The surface the binder covered on this lysozyme, from a sponge of the order Suberitida, was made of a helix bearing a histidine and methionines, the loop that follows it, and neighboring helical residues. The binder was a nanobody (VHH) of 112 residues, numbered here sequentially along its chain. Every structure and binding effect below came from computation, and none from measurement.

Target sequence, possibly one domain of the protein: MATKPSGPISAKLFHAIMMVESSGDVDAVGDQGKSIGAYQIQEPYWRDATDFKSELTANGETWQDCKGTGSLTYSEKVMQAYMERYATKSRLGHDPKDEDLARIHNGGPNGYKNPNTVQYWVKVKKYL

Starting binder: EVQLVESGGGLVQAGGSLRLSCVASGIVSSLNGMAWYRQPPGNERDWVATIIGDRTFYADSVKGRFTVSRDNAKNTLYLQMNSLEPEDTATYYCWDLKRNIWGQGTLVTVSS

Folding the sequences together gives this model.
Amino acid sequence: MATKPSGPISAKLFHAIMMVESSGDVDAVGDQGKSIGAYQIQEPYWRDATDFKSELTANGETWQDCKGTGSLTYSEKVMQAYMERYATKSRLGHDPKDEDLARIHNGGPNGYKNPNTVQYWVKVKKYL
Amino acid sequence: EVQLVESGGGLVQAGGSLRLSCVASGIVSSLNGMAWYRQPPGNERDWVATIIGDRTFYADSVKGRFTVSRDNAKNTLYLQMNSLEPEDTATYYCWDLKRNIWGQGTLVTVSS
Repeated sequence: MATKPSGPISAKLFHAIMMVESSGDVDAVGDQGKSIGAYQIQEPYWRDATDFKSELTANGETWQDCKGTGSLTYSEKVMQAYMERYATKSRLGHDPKDEDLARIHNGGPNGYKNPNTVQYWVKVKKYL
Repeated sequence: EVQLVESGGGLVQAGGSLRLSCVASGIVSSLNGMAWYRQPPGNERDWVATIIGDRTFYADSVKGRFTVSRDNAKNTLYLQMNSLEPEDTATYYCWDLKRNIWGQGTLVTVSS
């Protein structure tokens, strides 16, 4: 029995974002060291997520835990928390859709309305 | 110089099962991210499943029926296909994500 995702992002969407960001490379480093892991998470992104959901640092986790062997689960928890914080019905004016989530991942809290994230969504959609 | 070779395809009746294998040969220390795609006759290649580390991902059309797995000791990727439907008829390809290498494919035909 498939279980529902424990947050706004589906397993299918996680896969699509990961393929666009790094092609699945858990050791990827981009943006001159500012983006890490398979999901290319930046430290301010991680901080916003873990400030919102403090359990994500309860075992001494840091931003560096978003890369490396075994980092997918932790990174996905960070991403879910980020979307729980920013991809809300009140901010978006509707229940979050996959497009909103992908564009927020790429462009931050206002990414869903930033025209600069549209091409990112086009790339993500190819993996859905 | 890594090569991927798929096998296990064939003719099977609807409702049946089939297990595909993808063997990596050459200088391979371990498989990393790997995927299965399929190309139905006259159509483009469609994503089926991906495995990276212990994480697996499935297209909605195959979720619950197909299982991807890996045996790193044998450098082999598997696709267990259950409850097959005629719409699953396709040539199935394995893909090494990091090396960007595709196999040559194995044909699966599901008859009604």

In the starting model, the binder's framework residue W47 and CDR2 residues T50 and F57 gathered around the target's H15, with T50 hydrogen-bonded to it. From CDR2, I52 lay against the target's M18, G24 and L72, and R55 formed a salt bridge with E76. From CDR3, W95 and L97 covered the target's M19, and K98 rested against D25. The framework's D60 paired with the target's K12. Each round made replacements in the template, meaning the best design up to that point.

## Round 1: positions 55 and 97

For the binder carrying R55K and L97I, predicted association with the target was on par with the template. In CDR2, lysine kept the salt bridge to the target's E76 and the contact with L72, though it no longer packed against E76 as arginine had. In CDR3, isoleucine still covered the target's M19 and also reached S23. Preserving the positive charge and the hydrophobic side chain probably explained the similar result. Neither replacement was carried forward.

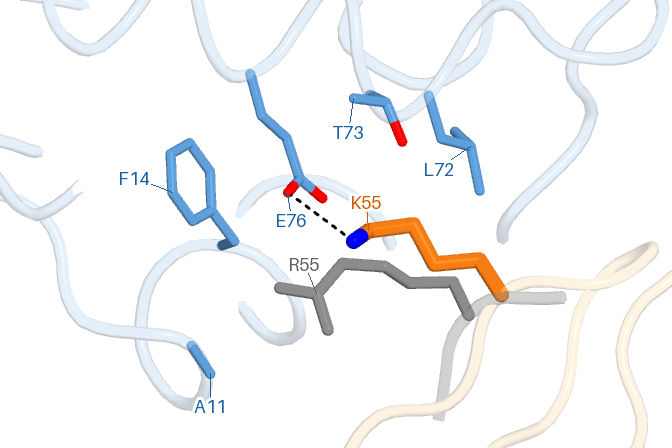
R55K near the target's L72 and E76, with the old side chain in gray, the new one in orange and target residues in blue. Only one of the repeated predictions is pictured each time, with dashes for its possible hydrogen bonds; the text counts only contacts that most of the models share.

## Round 2: positions 55 and 97

For the R55Q and L97Y variant, predicted affinity declined sharply. Glutamine lacks the charge that R55 had offered the target's E76, and tyrosine put a large aromatic ring where L97 had met M19. Either could have been responsible. The variant had no reliable modelled placement, so its new contacts were unknown.

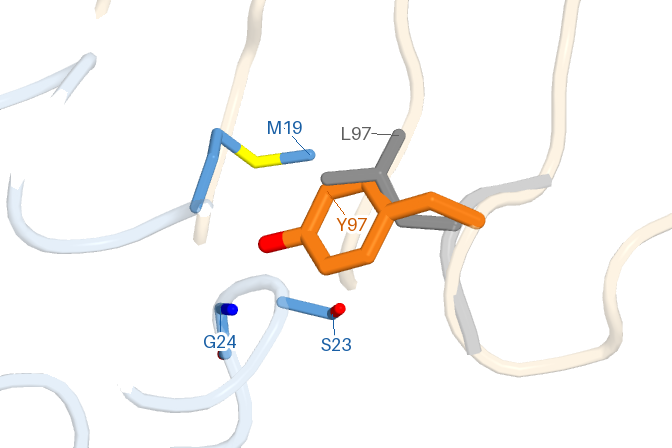
L97Y beside the target's M19, S23 and G24, with the variant laid onto the earlier design's pose.

## Round 3: position 50

The computed affinity of the T50A variant came out far behind the template's. The binder's T50 had both touched the target's H15 and hydrogen-bonded to it. Alanine has no hydroxyl and less bulk, so it presumably gave up the bond along with some close fit, although the model was too uncertain to show this.

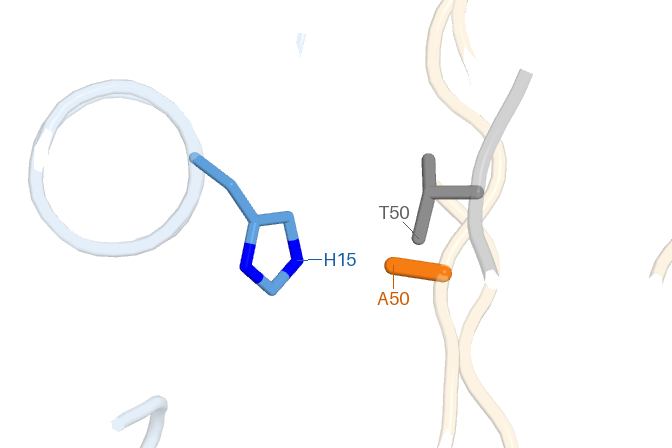
T50A next to the target's H15.

## Round 4: positions 50 and 52

T50Y with I52H was computed to bind much more weakly. Tyrosine has a hydroxyl, but holds it much farther from the backbone than the threonine that had bonded to the target's H15. Histidine brought a polar ring to the largely nonpolar patch of M18, G24 and L72 that I52 had covered. Crowding and mismatched polarity were both plausible, and no dependable pose emerged to distinguish them.

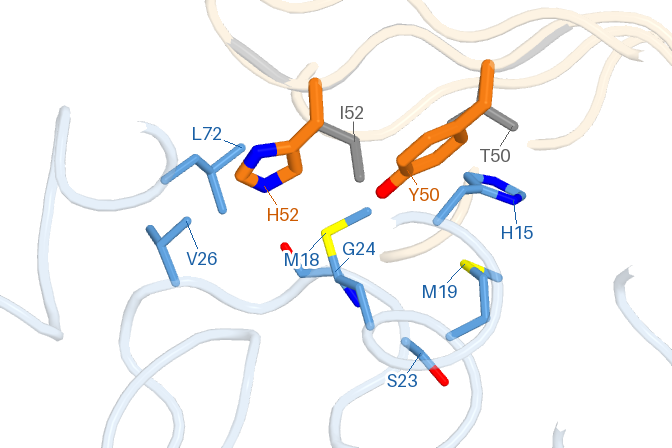
T50Y and I52H near the target's H15, M18, G24 and L72, with the variant laid onto the earlier design's pose.

## Round 5: positions 97 and 98

Introducing L97I and K98R gave looser predicted binding. These CDR3 positions had touched the target's M19 and D25, respectively, and their new contacts could not be established. Since L97I had been part of the neutral pair in round 1, suspicion fell on the broader charged head of arginine, but K98R was never tested alone.

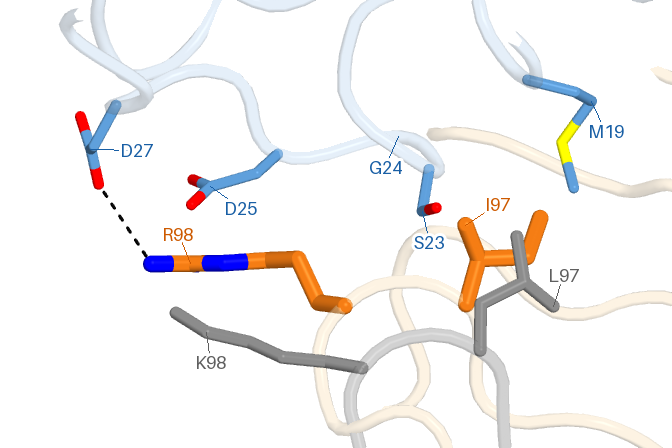
L97I and K98R near the target's M19, S23, G24 and D25.

## Round 6: position 97

With L97M, the binder was predicted to bind more weakly than the template. Methionine kept the hydrophobic character that had suited the target's M19, while exchanging leucine's branched shape for a longer, more flexible chain. It may have fitted less well in this template, but its position remained unresolved and the contacts offered no explanation.

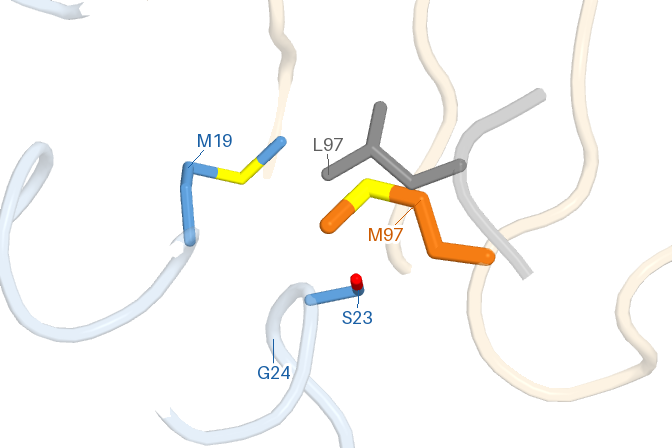
L97M beside the target's M19, S23 and G24.

## Round 7: positions 55 and 57

For the binder carrying R55K and F57L, predicted association was strongly disfavored relative to the template. Lysine had been able to pair with the target's E76 in round 1, which made F57L the likelier cause, though it was not isolated. The F57 ring had lain against the target's H15 and M18, and leucine offers a smaller surface with no aromatic face. The variant could not be placed with confidence.

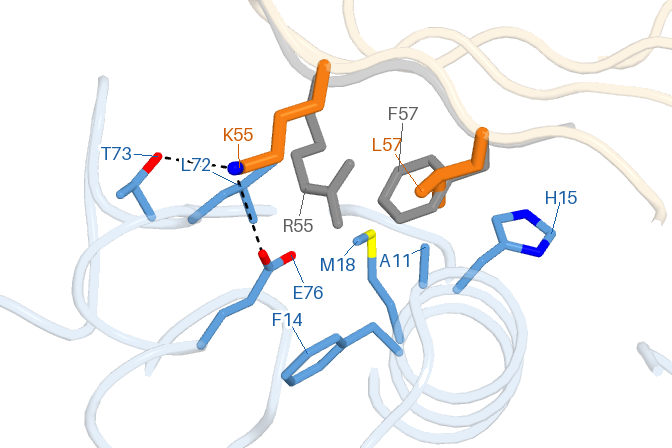
R55K and F57L near the target's H15, M18, L72 and E76.

## Round 8: position 97

For the L97Q variant, computed affinity fell steeply. Glutamine put a polar amide where the binder's leucine had covered the target's M19. A methionine side chain is a poor hydrogen-bonding partner, so burying an amide against it would probably be costly. No trustworthy pose was available to confirm that reading.

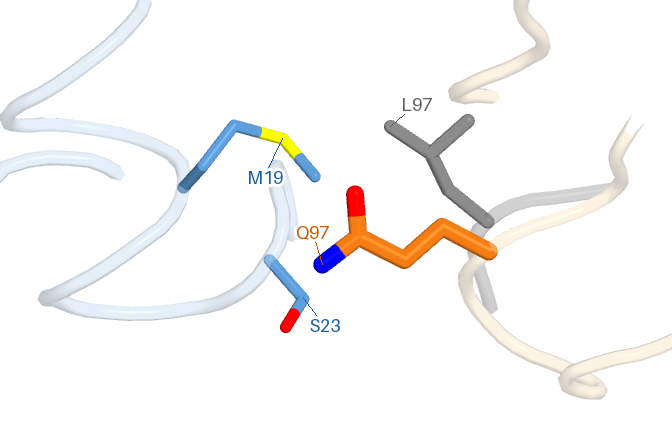
L97Q near the target's M19 and S23, with the variant laid onto the earlier design's pose.

## Round 9: positions 52 and 57

The predicted affinity of the I52F and F57W variant came out well behind that of the template. Both CDR2 side chains had touched the target's M18, and both became larger while staying hydrophobic. They may have crowded each other or the target helix, but the binder's placement was uncertain and neither replacement could be singled out.

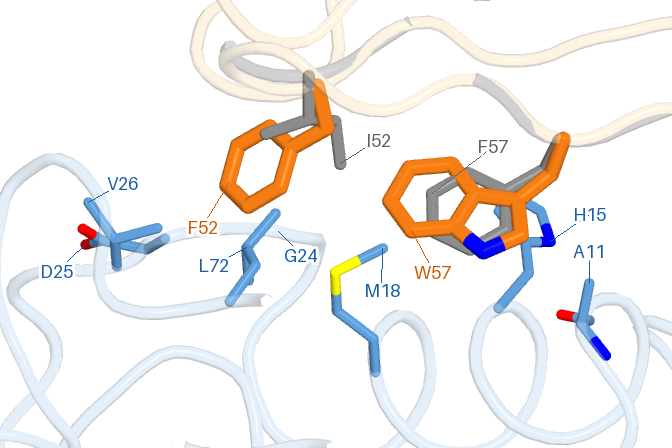
I52F and F57W near the target's H15, M18, G24 and L72, with the variant laid onto the earlier design's pose.

## Round 10: positions 55 and 98

The computation for R55D with K98T gave far weaker binding. Aspartate reversed the charge that had paired with the target's E76, and threonine removed the long, positive side chain beside D25. Both changes would be expected to suit these acidic residues poorly. Their separate effects were unknown, and the model settled on no credible arrangement.

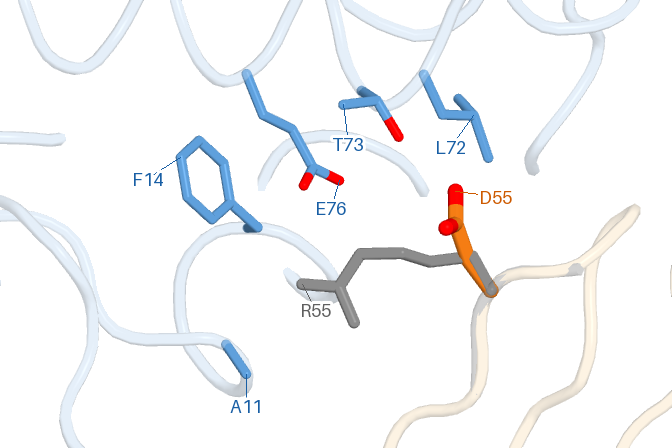
R55D near the target's L72 and E76, with the variant laid onto the earlier design's pose.

## Round 11: positions 50 and 57

Once T50L and F57Q were introduced, modelled binding was much looser. Leucine could not make threonine's hydrogen bond to the target's H15, and glutamine removed the aromatic surface that had met H15 and M18. The pair thus reversed the polar and nonpolar roles around the histidine, a likely reason for the loss, though the new contacts were undetermined.

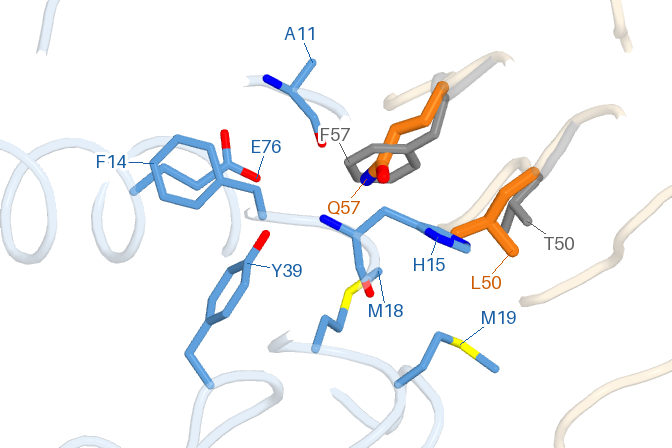
T50L and F57Q around the target's H15, M18 and M19, with the variant laid onto the earlier design's pose.

## Round 12: position 50

The T50V binder was predicted to bind far more weakly than the template. Valine nearly matches threonine in size and branching, but has a methyl in place of the hydroxyl. Even without a reliable pose, this close comparison suggested that filling the space beside the target's H15 was insufficient and that the hydrogen bond mattered.

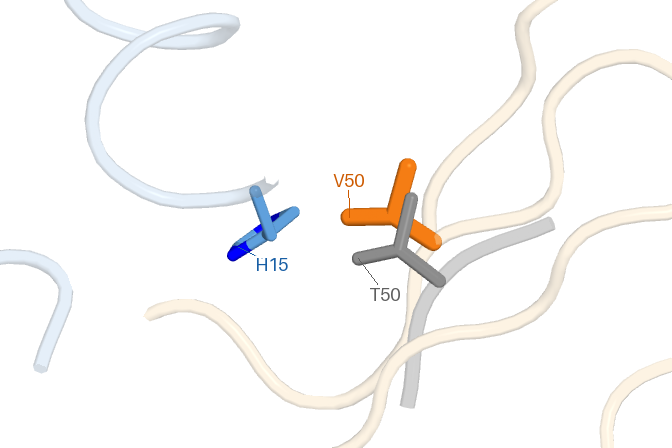
T50V next to the target's H15.

## Round 13: position 100

For the binder carrying N100Q, predicted association was strongly favored over the template. In CDR3, N100 had made no consistent contact with the target. Glutamine, longer by one methylene, just brushed the target's S22, S23 and D25, and the whole binder shifted. Its Y37 gained a hydrogen bond to the target's Y127, W47 came against that same tyrosine, and F57 reached A11. Meanwhile I52 and R55 left L72, and F57 left M18.

The light contacts of Q100 seemed too small to explain the gain by themselves, so the new seating probably contributed. This variant became the template.

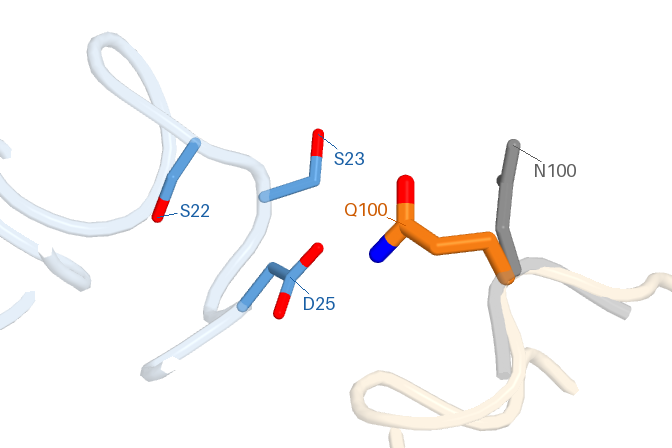
N100Q near the target's S22, S23 and D25, with the old binder laid onto the new pose.

## Round 14: position 50

For the T50S variant, predicted affinity declined. Serine kept both the hydrogen bond and the contact with the target's H15, so the contacts did not explain the drop. Losing threonine's methyl may have left the hydroxyl less firmly positioned in this setting. The template kept T50.

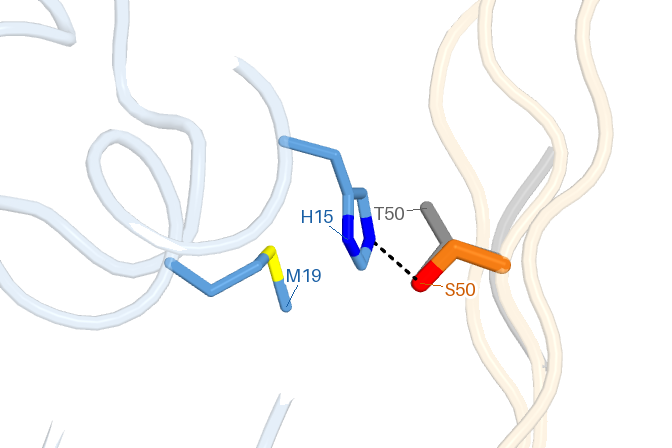
T50S near the target's H15 and M19.

## Round 15: position 55

The computed affinity of the R55Y variant came out far behind the template's. After the shift in pose, the salt bridge to the target's E76 was the remaining role of R55. Uncharged tyrosine could not supply it, and the variant had no dependable placement. This single replacement supported the inference that position 55 needed a positive charge.

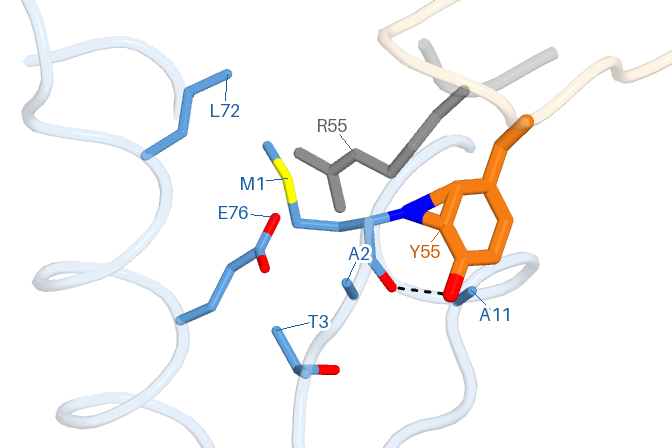
R55Y near the target's A11, L72 and E76.

## Round 16: positions 50 and 97

T50S together with L97M was computed to bind more tightly than the template. Serine again preserved the hydrogen bond and contact with the target's H15. In the shifted pose L97 had touched G24 without reaching M19, whereas methionine lay against both.

Because T50S alone had lowered predicted affinity on this template, the comparison pointed to M97 as the source of the gain, at least alongside S50. L97M had been unfavorable in round 6, so its longer reach apparently helped only in the altered setting. Both replacements were kept.

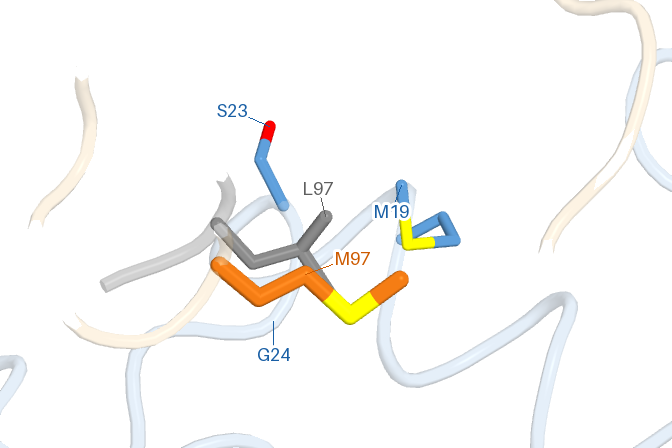
L97M beside the target's M19, S23 and G24.

## The resulting design

The best design overall carried T50S, L97M and N100Q. Its predicted binding was far better than that of the starting binder, with moderate confidence in the modelled interface.

Final binder: EVQLVESGGGLVQAGGSLRLSCVASGIVSSLNGMAWYRQPPGNERDWVASIIGDRTFYADSVKGRFTVSRDNAKNTLYLQMNSLEPEDTATYYCWDMKRQIWGQGTLVTVSS

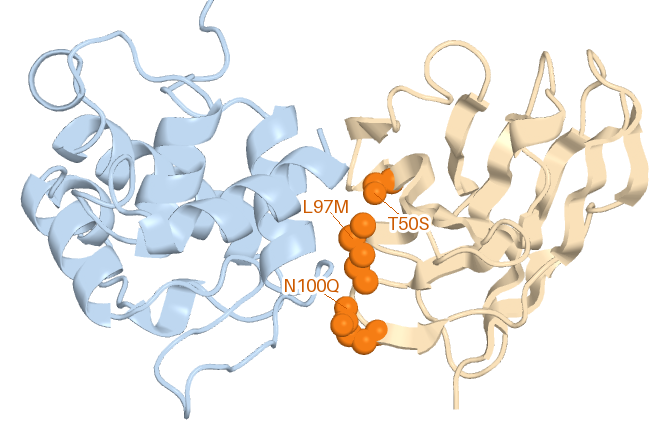
The whole final complex, with the target in pale blue, the binder in pale orange and side chains that differ from the start as orange spheres.

## What the predictions favored on this target

The target's H15 was central to the modelled interface. The predictions favored a small hydroxyl-bearing side chain at binder position 50, with aromatic W47 and F57 alongside. In the final model, W47 also met the target's Y127, F57 met A11 and K12, and I52 covered M18. Every variant that changed position 52 or 57 fared much worse, although always with a second replacement. The target's E76 called for a positive partner at position 55, where arginine was retained and lysine was tolerated in one pairing.

Along the target's M19 and the following loop, the predictions favored an aliphatic side chain at position 97 and glutamine at 100. In the final model, M97 covered M19 and G24, W95 and Q100 hydrogen-bonded to the backbone of S23, and Q100 also rested against D25. The binder's K63 sat close to the target's K12, a possible repulsion that went untested.

The predictions argued against losing the hydroxyl at 50, removing or reversing the charge at 55, placing a polar amide at 97, and enlarging 52 and 57 together. They also favored judging a replacement in its current setting, since methionine at 97 was unfavorable in the starting binder yet part of the best design once Q100 and S50 were present.